User: A glycine flanked by threonines sits just past a helix in my target, ubiquitin-like protein 5 from Protostomia. What does a nanobody need to bind this protein?

The target sequence is: MLEITCNDRLGKKVRVKCNPDDTIGDLKKLIAAQTGTRYDKIVLKKWYTIYKDNIKLADYEIHDGMNIELYYQ

The starting nanobody is: DVQLVESGGGLVQPGGSLRLSCAASGFTISSYNMGWFRQAPGKEREFIGSIIVELGEIFYAVSEKGRFTISRDNSKNTLYLQMNSLRPEDTAVYYCAAWLQYGVSPGYKYWGQGTLVTVSS

Predicted complex (target, then binder):
Amino acid sequence: MLEITCNDRLGKKVRVKCNPDDTIGDLKKLIAAQTGTRYDKIVLKKWYTIYKDNIKLADYEIHDGMNIELYYQ
Amino acid sequence: DVQLVESGGGLVQPGGSLRLSCAASGFTISSYNMGWFRQAPGKEREFIGSIIVELGEIFYAVSEKGRFTISRDNSKNTLYLQMNSLRPEDTAVYYCAAWLQYGVSPGYKYWGQGTLVTVSS
Repeated sequence: MLEITCNDRLGKKVRVKCNPDDTIGDLKKLIAAQTGTRYDKIVLKKWYTIYKDNIKLADYEIHDGMNIELYYQ
Repeated sequence: DVQLVESGGGLVQPGGSLRLSCAASGFTISSYNMGWFRQAPGKEREFIGSIIVELGEIFYAVSEKGRFTISRDNSKNTLYLQMNSLRPEDTAVYYCAAWLQYGVSPGYKYWGQGTLVTVSS
């Protein structure tokens, strides 16, 4: 189990517990459910990388305690 | 006016079960995403789980490990939380909340007043 922090552009932090075997798409759905947003409006980024929905968290080497940028489109 | 009213809280012994209800008025629950949260004294509000209507799926916080089940009855416009195998750590005020899936702003906009669940021997 991982706990990651997603930071939005307003400085709000969303801490989400998830599994390394979850996909980015699964993570977006968890964030949406937790925050009351639409999952299809969520974009997750780190530096210049836009995370793709079909890839597992583990395959992006997303680890416990990591910070990820959260955007709503 | 939109209202959410939780009920069903009370005192229960460890290992017990409790079913919470969230009666909604002013909107049809089939059109809103709805969820359950809880807040123990001195702690931040904790997400339990929610229904995303567009997906027809219920999403639970990873830590809830199958003890809690969310359901709804559209004919009664009511959301439920079935809690089993209750522990003292589950003592909290339980809230239901809703957001409009097609709204432009993020965030649960509508909240109930909460119902107190106390798990103690």

Advisor: The starting nanobody has no reliably predicted position on the target. Every structure and binding effect here is computed, reflecting a model's assessment of the interface rather than a measurement. Numbering runs sequentially along each chain, without an antibody scheme, and all changes are in the binder.

User: Should Q101G, in the CDR3 loop, bind less well than the start?

Advisor: No, comparable binding is predicted, so the start stays. Neither version has a dependable pose, leaving no contacts to interpret.

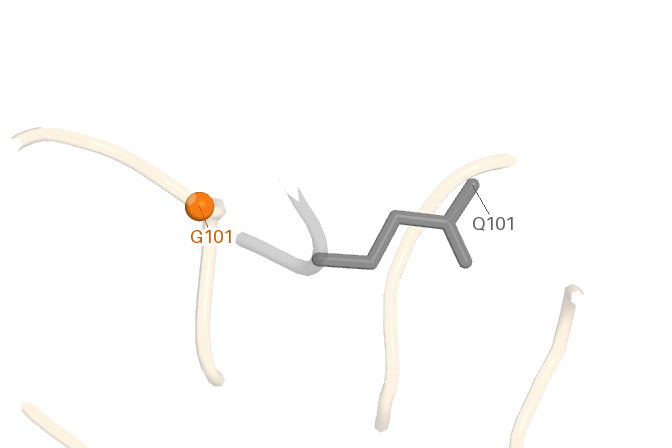
Q101G is shown with the old binder laid onto the new pose, old side chain gray and new orange; target residues, blue in close-ups, are too distant to appear. Here and below, any dashes link polar atoms that lie close in one sampled model; the text follows the consensus of the predictions, so the two can differ.

User: Which binds more tightly, S50I+Q101Y+Y102F or the start?

Advisor: The start is predicted to. This candidate makes CDR2 and CDR3 more hydrophobic, but its placement remains uncertain, and no single change can be blamed.

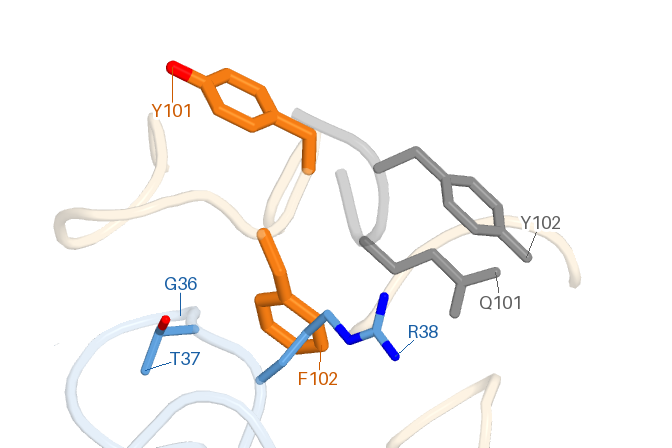
Q101Y and Y102F appear near target G36, T37 and R38, with the old binder laid onto the new pose.

User: Does L100D bind more tightly or more loosely?

Advisor: More tightly, in the prediction, and it becomes the best design so far. The binder now has a credible pose, yet the new CDR3 aspartate makes no consistent target contact. Replacing a greasy side chain with a charged one may help indirectly, through the loop's shape.

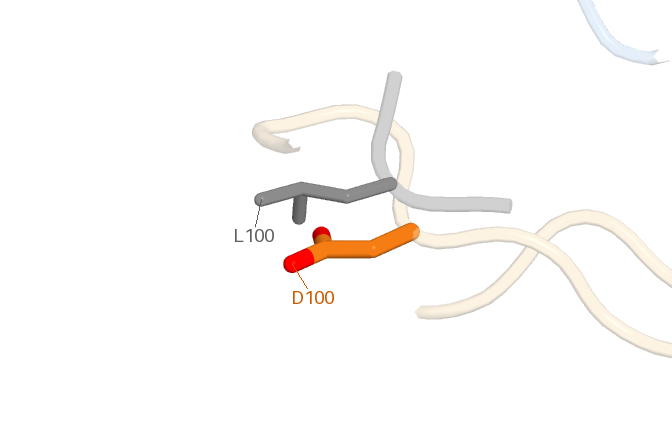
L100D is shown with no target residue near enough to draw.

User: Is W99E predicted to bind more strongly?

Advisor: No, it appears weaker and is dropped. The CDR3 tryptophan lies against target G36, T37 and R38, whereas glutamate forms a salt bridge with R38. Binder N33 and S50 gain contacts, but binder V62 leaves target C18 and binder G107 loses its backbone hydrogen bond to target G36. The charge pair apparently cannot repay those losses and the missing ring.

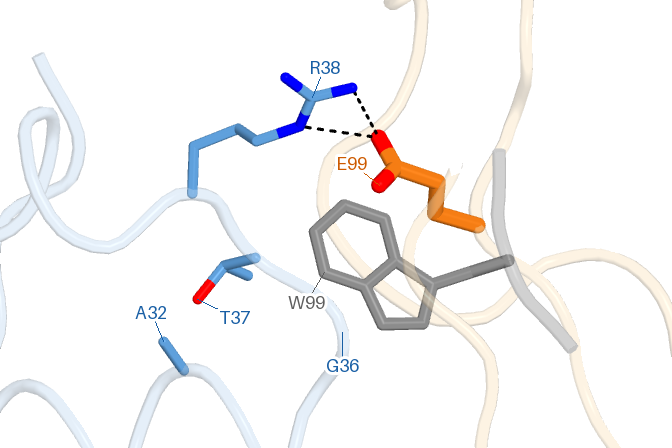
W99E is shown beside target A32, G36, T37 and R38.

User: Is G56N favourable for binding?

Advisor: Yes, it is predicted to be favourable and is carried forward. Neither glycine nor asparagine at this CDR2 position touches the target consistently, so contacts do not explain the gain.

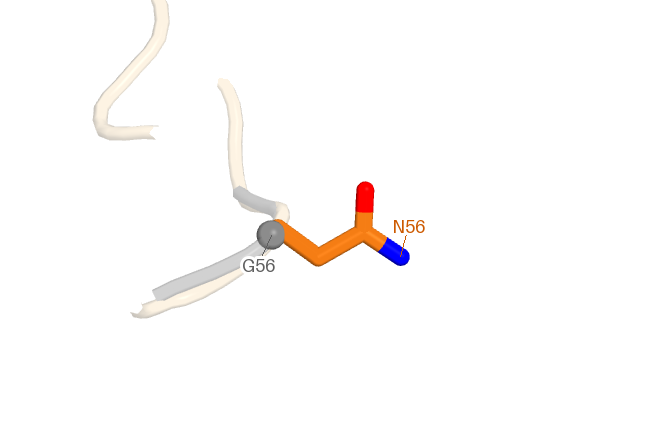
G56N is shown with no target residue within drawing range.

User: Would W99D tighten or loosen the grip?

Advisor: Loosen it, according to the model, so tryptophan stays. Aspartate keeps contact with target G36 but no longer reaches T37 or R38. As with glutamate, covering less of this loop is a plausible cost.

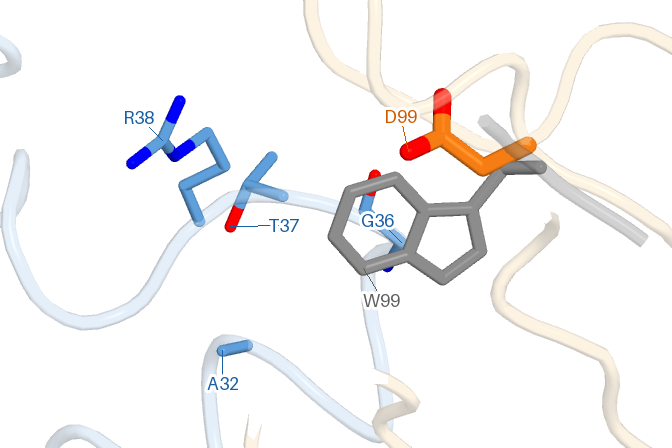
W99D appears with target A32, G36, T37 and R38.

User: Should I52L+W99D+Q101G bind less well than the best design so far?

Advisor: No, better binding is expected, and all three are kept. In CDR2, leucine reaches target A32 as well as the A33 that isoleucine touches. Binder Q101 only grazes target R38, while G101 forms a backbone-to-backbone hydrogen bond with it. D99 again touches only target G36.

Elsewhere, binder N33 gains a hydrogen bond to target G36 and binder E54 settles against target R38, while binder P106 and G107 lose contacts with that loop. Since W99D alone is unfavourable, its companions seem to offset or alter its effect, perhaps because glycine lets the backbones approach.

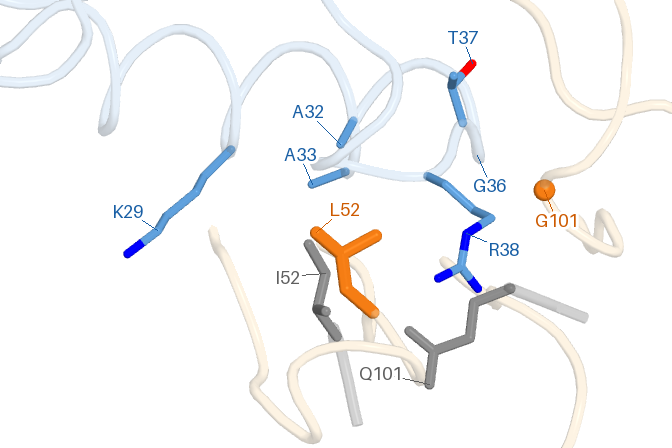
I52L and Q101G are shown with target K29, A32, A33, G36, T37 and R38.

User: Which binds more tightly, V104D or the best design so far?

Advisor: Neither; they look equivalent in the prediction, and valine stays. This CDR3 valine skims target L10 and Y72, and aspartate skims only L10, so there is probably little to lose.

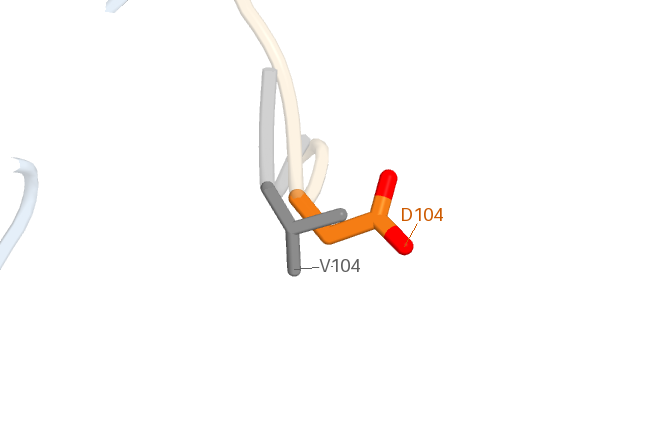
V104D is shown without any target residue close enough to include.

User: Does V53K+V104M bind more tightly or more loosely?

Advisor: More tightly, as modelled, and both changes carry forward. Methionine rests against target Y72, which valine hardly reaches, while CDR2 position 53 has no lasting contact before or after. Binder N33 gains a hydrogen bond to the target T37 backbone, although binder E54 loses its bonds to the backbone of target Y39 and D40, and binder V62 leaves target L30. Flexible, sulfur-bearing methionine suits an aromatic ring, but its contribution cannot be separated from the lysine's.

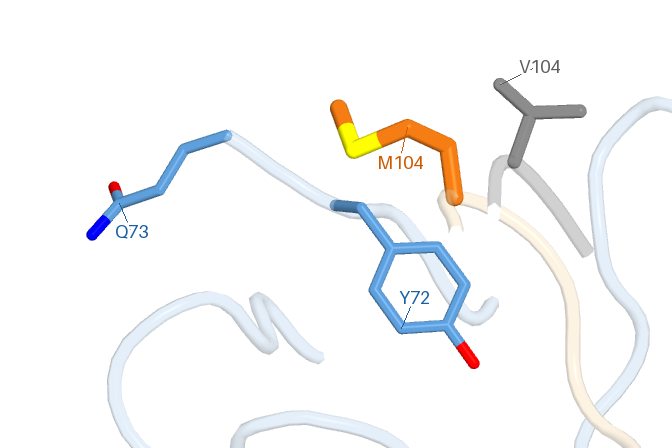
V104M appears beside target Y72 and Q73.

User: Is L52W+G101Q predicted to bind more strongly?

Advisor: No, it appears far weaker, and the pose becomes unreliable. Binder L52 fits against target K29, A32 and A33, and binder G101 lies lightly along target G36 to R38. Added bulk at either place could disturb that fit.

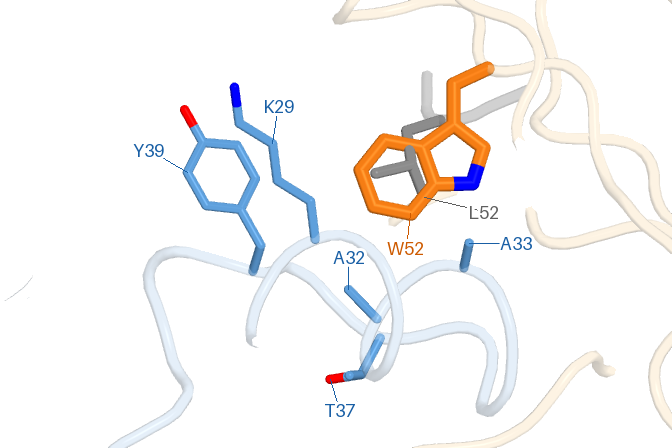
L52W is shown with target K29, A32, A33, T37 and Y39.

User: Is S50F+L52I+G101L favourable?

Advisor: No, it is predicted to be strongly unfavourable, again without a trustworthy pose. Binder S50 touches target A33 and hydrogen-bonds to its backbone. Phenylalanine is much larger and lacks the hydroxyl, though the altered branching at 52 or the new side chain at 101 could also matter.

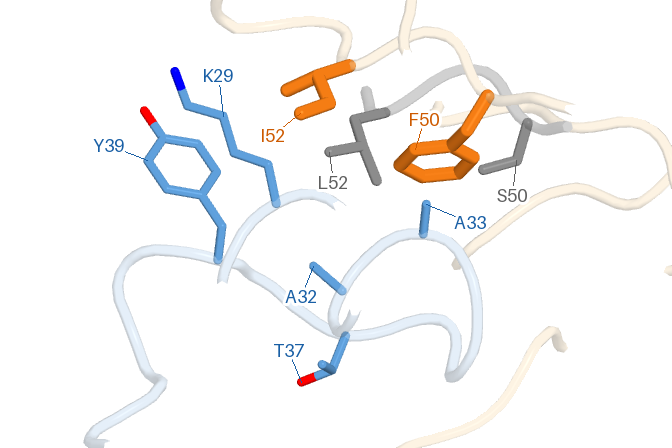
S50F and L52I appear with target K29, A32, A33, T37 and Y39.

User: Would G101H+S105F+P106N tighten or loosen the grip?

Advisor: Loosen it greatly, the model suggests. Phenylalanine lies against target D8, K12, V14, T35 and L70, where serine makes only glancing contacts, and histidine just brushes target G36. However, binder P106 nestles against target K12, V14, T35 and Y72, with a backbone hydrogen bond to K12, whereas asparagine merely grazes K12. Losing the proline's fit may outweigh the new packing.

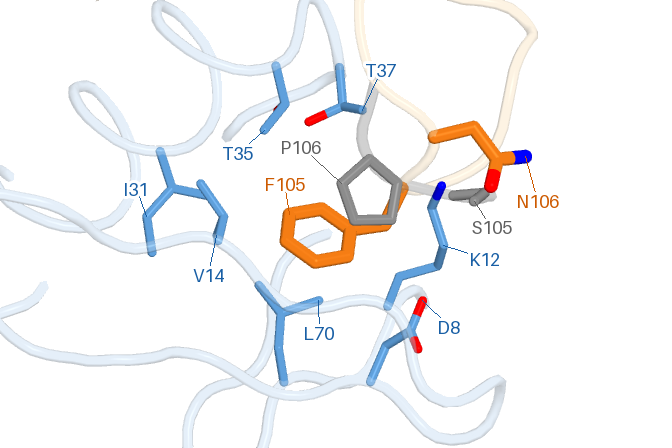
S105F and P106N are shown among target D8, K12, V14, I31, T35, T37 and L70.

User: Should D99N bind less well than the best design so far?

Advisor: Yes, much weaker binding is expected. Asparagine keeps the contact with target G36 and adds a hydrogen bond to its backbone, but binder P106 loses its hold on target K12 and V14. Removing the charge may shift CDR3, so that a local gain costs contacts farther along.

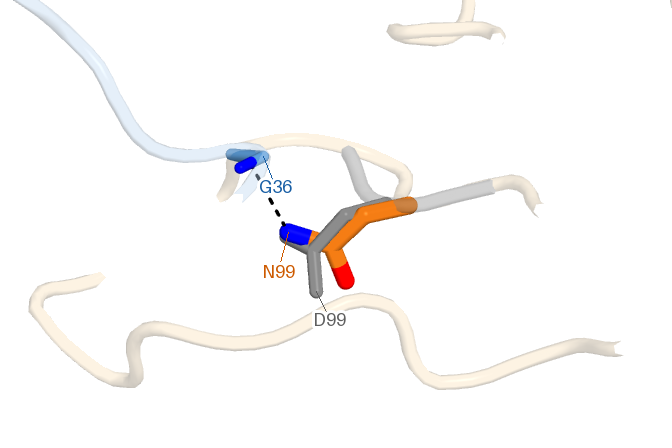
D99N is shown next to target G36.

User: Which binds more tightly, G101Q+M104T or the best design so far?

Advisor: The best design so far, by a wide predicted margin. Glutamine leans on target R38 more than glycine does, but the shorter threonine scarcely reaches target Y72, and binder S50 loses its packing against target A33. Either change could be responsible.

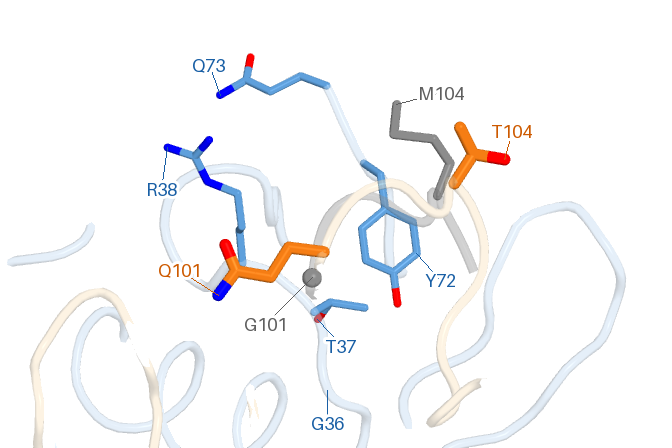
G101Q and M104T appear with target G36, T37, R38, Y72 and Q73.

User: Does L52F+D99W+M104T bind more tightly or more loosely?

Advisor: Far more loosely, by prediction, with no dependable placement. The changes affect contacts with the target's helix, G36 and Y72 at once. Tryptophan beats aspartate at 99 in an earlier background, but restoring it does not rescue this combination.

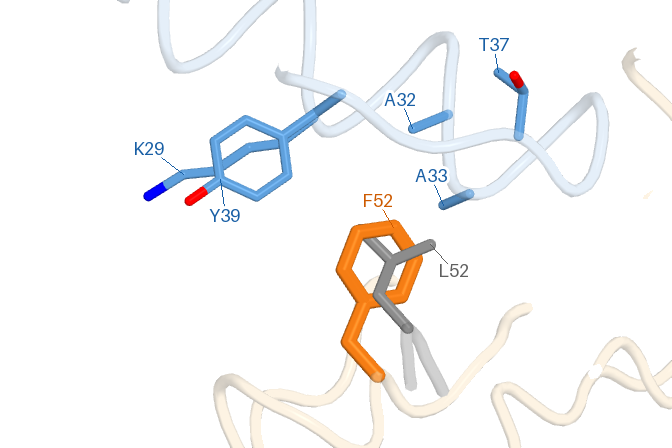
L52F is shown near target K29, A32, A33, T37 and Y39.

User: Is P106W predicted to bind more strongly?

Advisor: No, it appears much weaker. Tryptophan retains proline's partners, adds packing against target D8, K13 and T37, and hydrogen-bonds to target D8 and Y72. Meanwhile, binder M104 loses its packing against Y72. That loss, or the loss of proline's backbone rigidity, may explain why a broader footprint does not help.

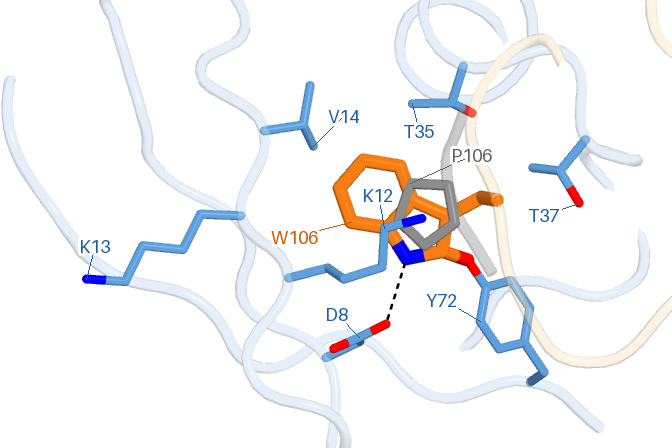
P106W is shown among target D8, K12, K13, V14, T35, T37 and Y72.

User: Is L55V+D99Y+G101Y favourable?

Advisor: No, it is computed to be unfavourable. Valine in CDR2 keeps leucine's contacts with target K29 and Y39. The tyrosines reach farther than the residues they replace, Y99 hydrogen-bonding to the backbone of target A32 and T37, and Y101 to target Y39 and D40. Binder F59 and G107 also gain contacts, but binder N33 loses its bonds to target G36 and T37. The rings may displace interactions worth more than those they add.

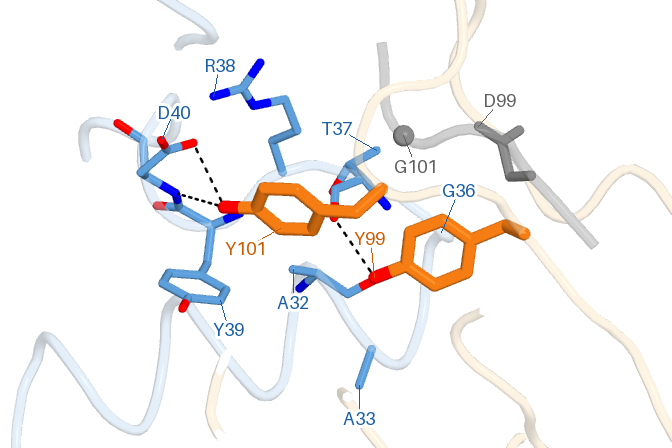
D99Y and G101Y appear with target A32, A33 and G36 through D40.

User: Would L52W+L55I+G107H tighten or loosen the grip?

Advisor: Loosen it sharply, in the prediction. Tryptophan touches target K29 and Y39 but gives up A32 and A33, while isoleucine loses L55's steady contacts. Histidine trades glycine's backbone hydrogen bond with target T35 for faint contacts with K12, K13 and T35. Binder N33, S50 and E54 also lose contacts, although binder V62 gains target L30. The larger residues may push the surfaces out of register.

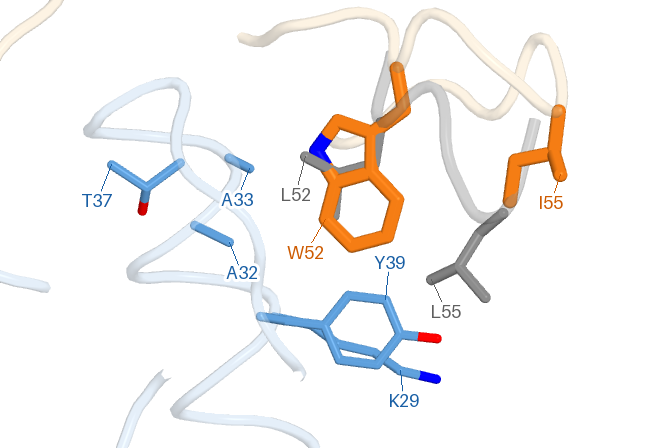
L52W and L55I are shown with target K29, A32, A33, T37 and Y39.

User: Which design comes out best overall?

Advisor: The candidate carrying I52L+V53K+G56N+W99D+L100D+Q101G+V104M. It is predicted to bind far better than the start, with a confidently modelled interface.

Its sequence is: DVQLVESGGGLVQPGGSLRLSCAASGFTISSYNMGWFRQAPGKEREFIGSILKELNEIFYAVSEKGRFTISRDNSKNTLYLQMNSLRPEDTAVYYCAADDGYGMSPGYKYWGQGTLVTVSS

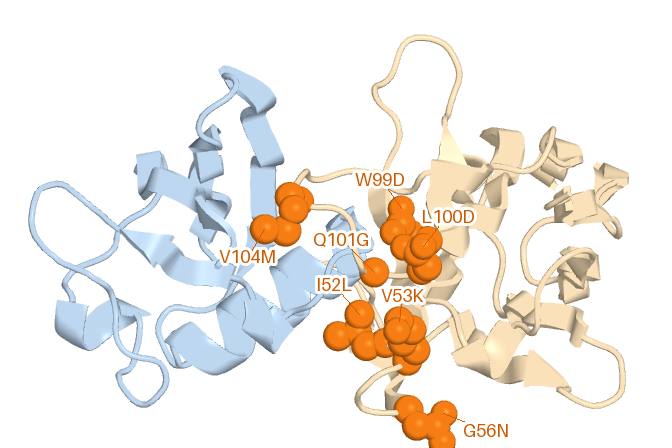
The whole final complex shows the target in pale blue and the binder in pale orange, with side chains that differ from the start as orange spheres.

User: What does this target want from a binder?

Advisor: The predictions favour a close fit around the end of the target's helix and the following loop, with hydrogen bonds to its backbone. Binder S50 and Y108 bond to target A33, binder G107 and Y108 to target T35, and binder N33 to target G36 and T37. Binder F47, L52, L55 and F59 supply hydrophobic packing around the helix, and binder P106 and M104 meet target Y72. Binder E44 and E54 form salt bridges with target R15 and R38, respectively, though no candidate tests them.

On the binder, the favoured pattern is a small polar residue at 50, leucine at 52, glycine at 101 and 107, and methionine at 104, all inferred from combined changes. Single changes support proline at 106, aspartate over asparagine at 99 in the final setting, and D100 and N56, which help without steady contacts when introduced.

The predictions argue against replacing P106 and against combinations that put aromatic rings at 50 or 52 or enlarge those glycines. Extra contacts tend not to improve predicted binding when they come at the expense of the existing fit.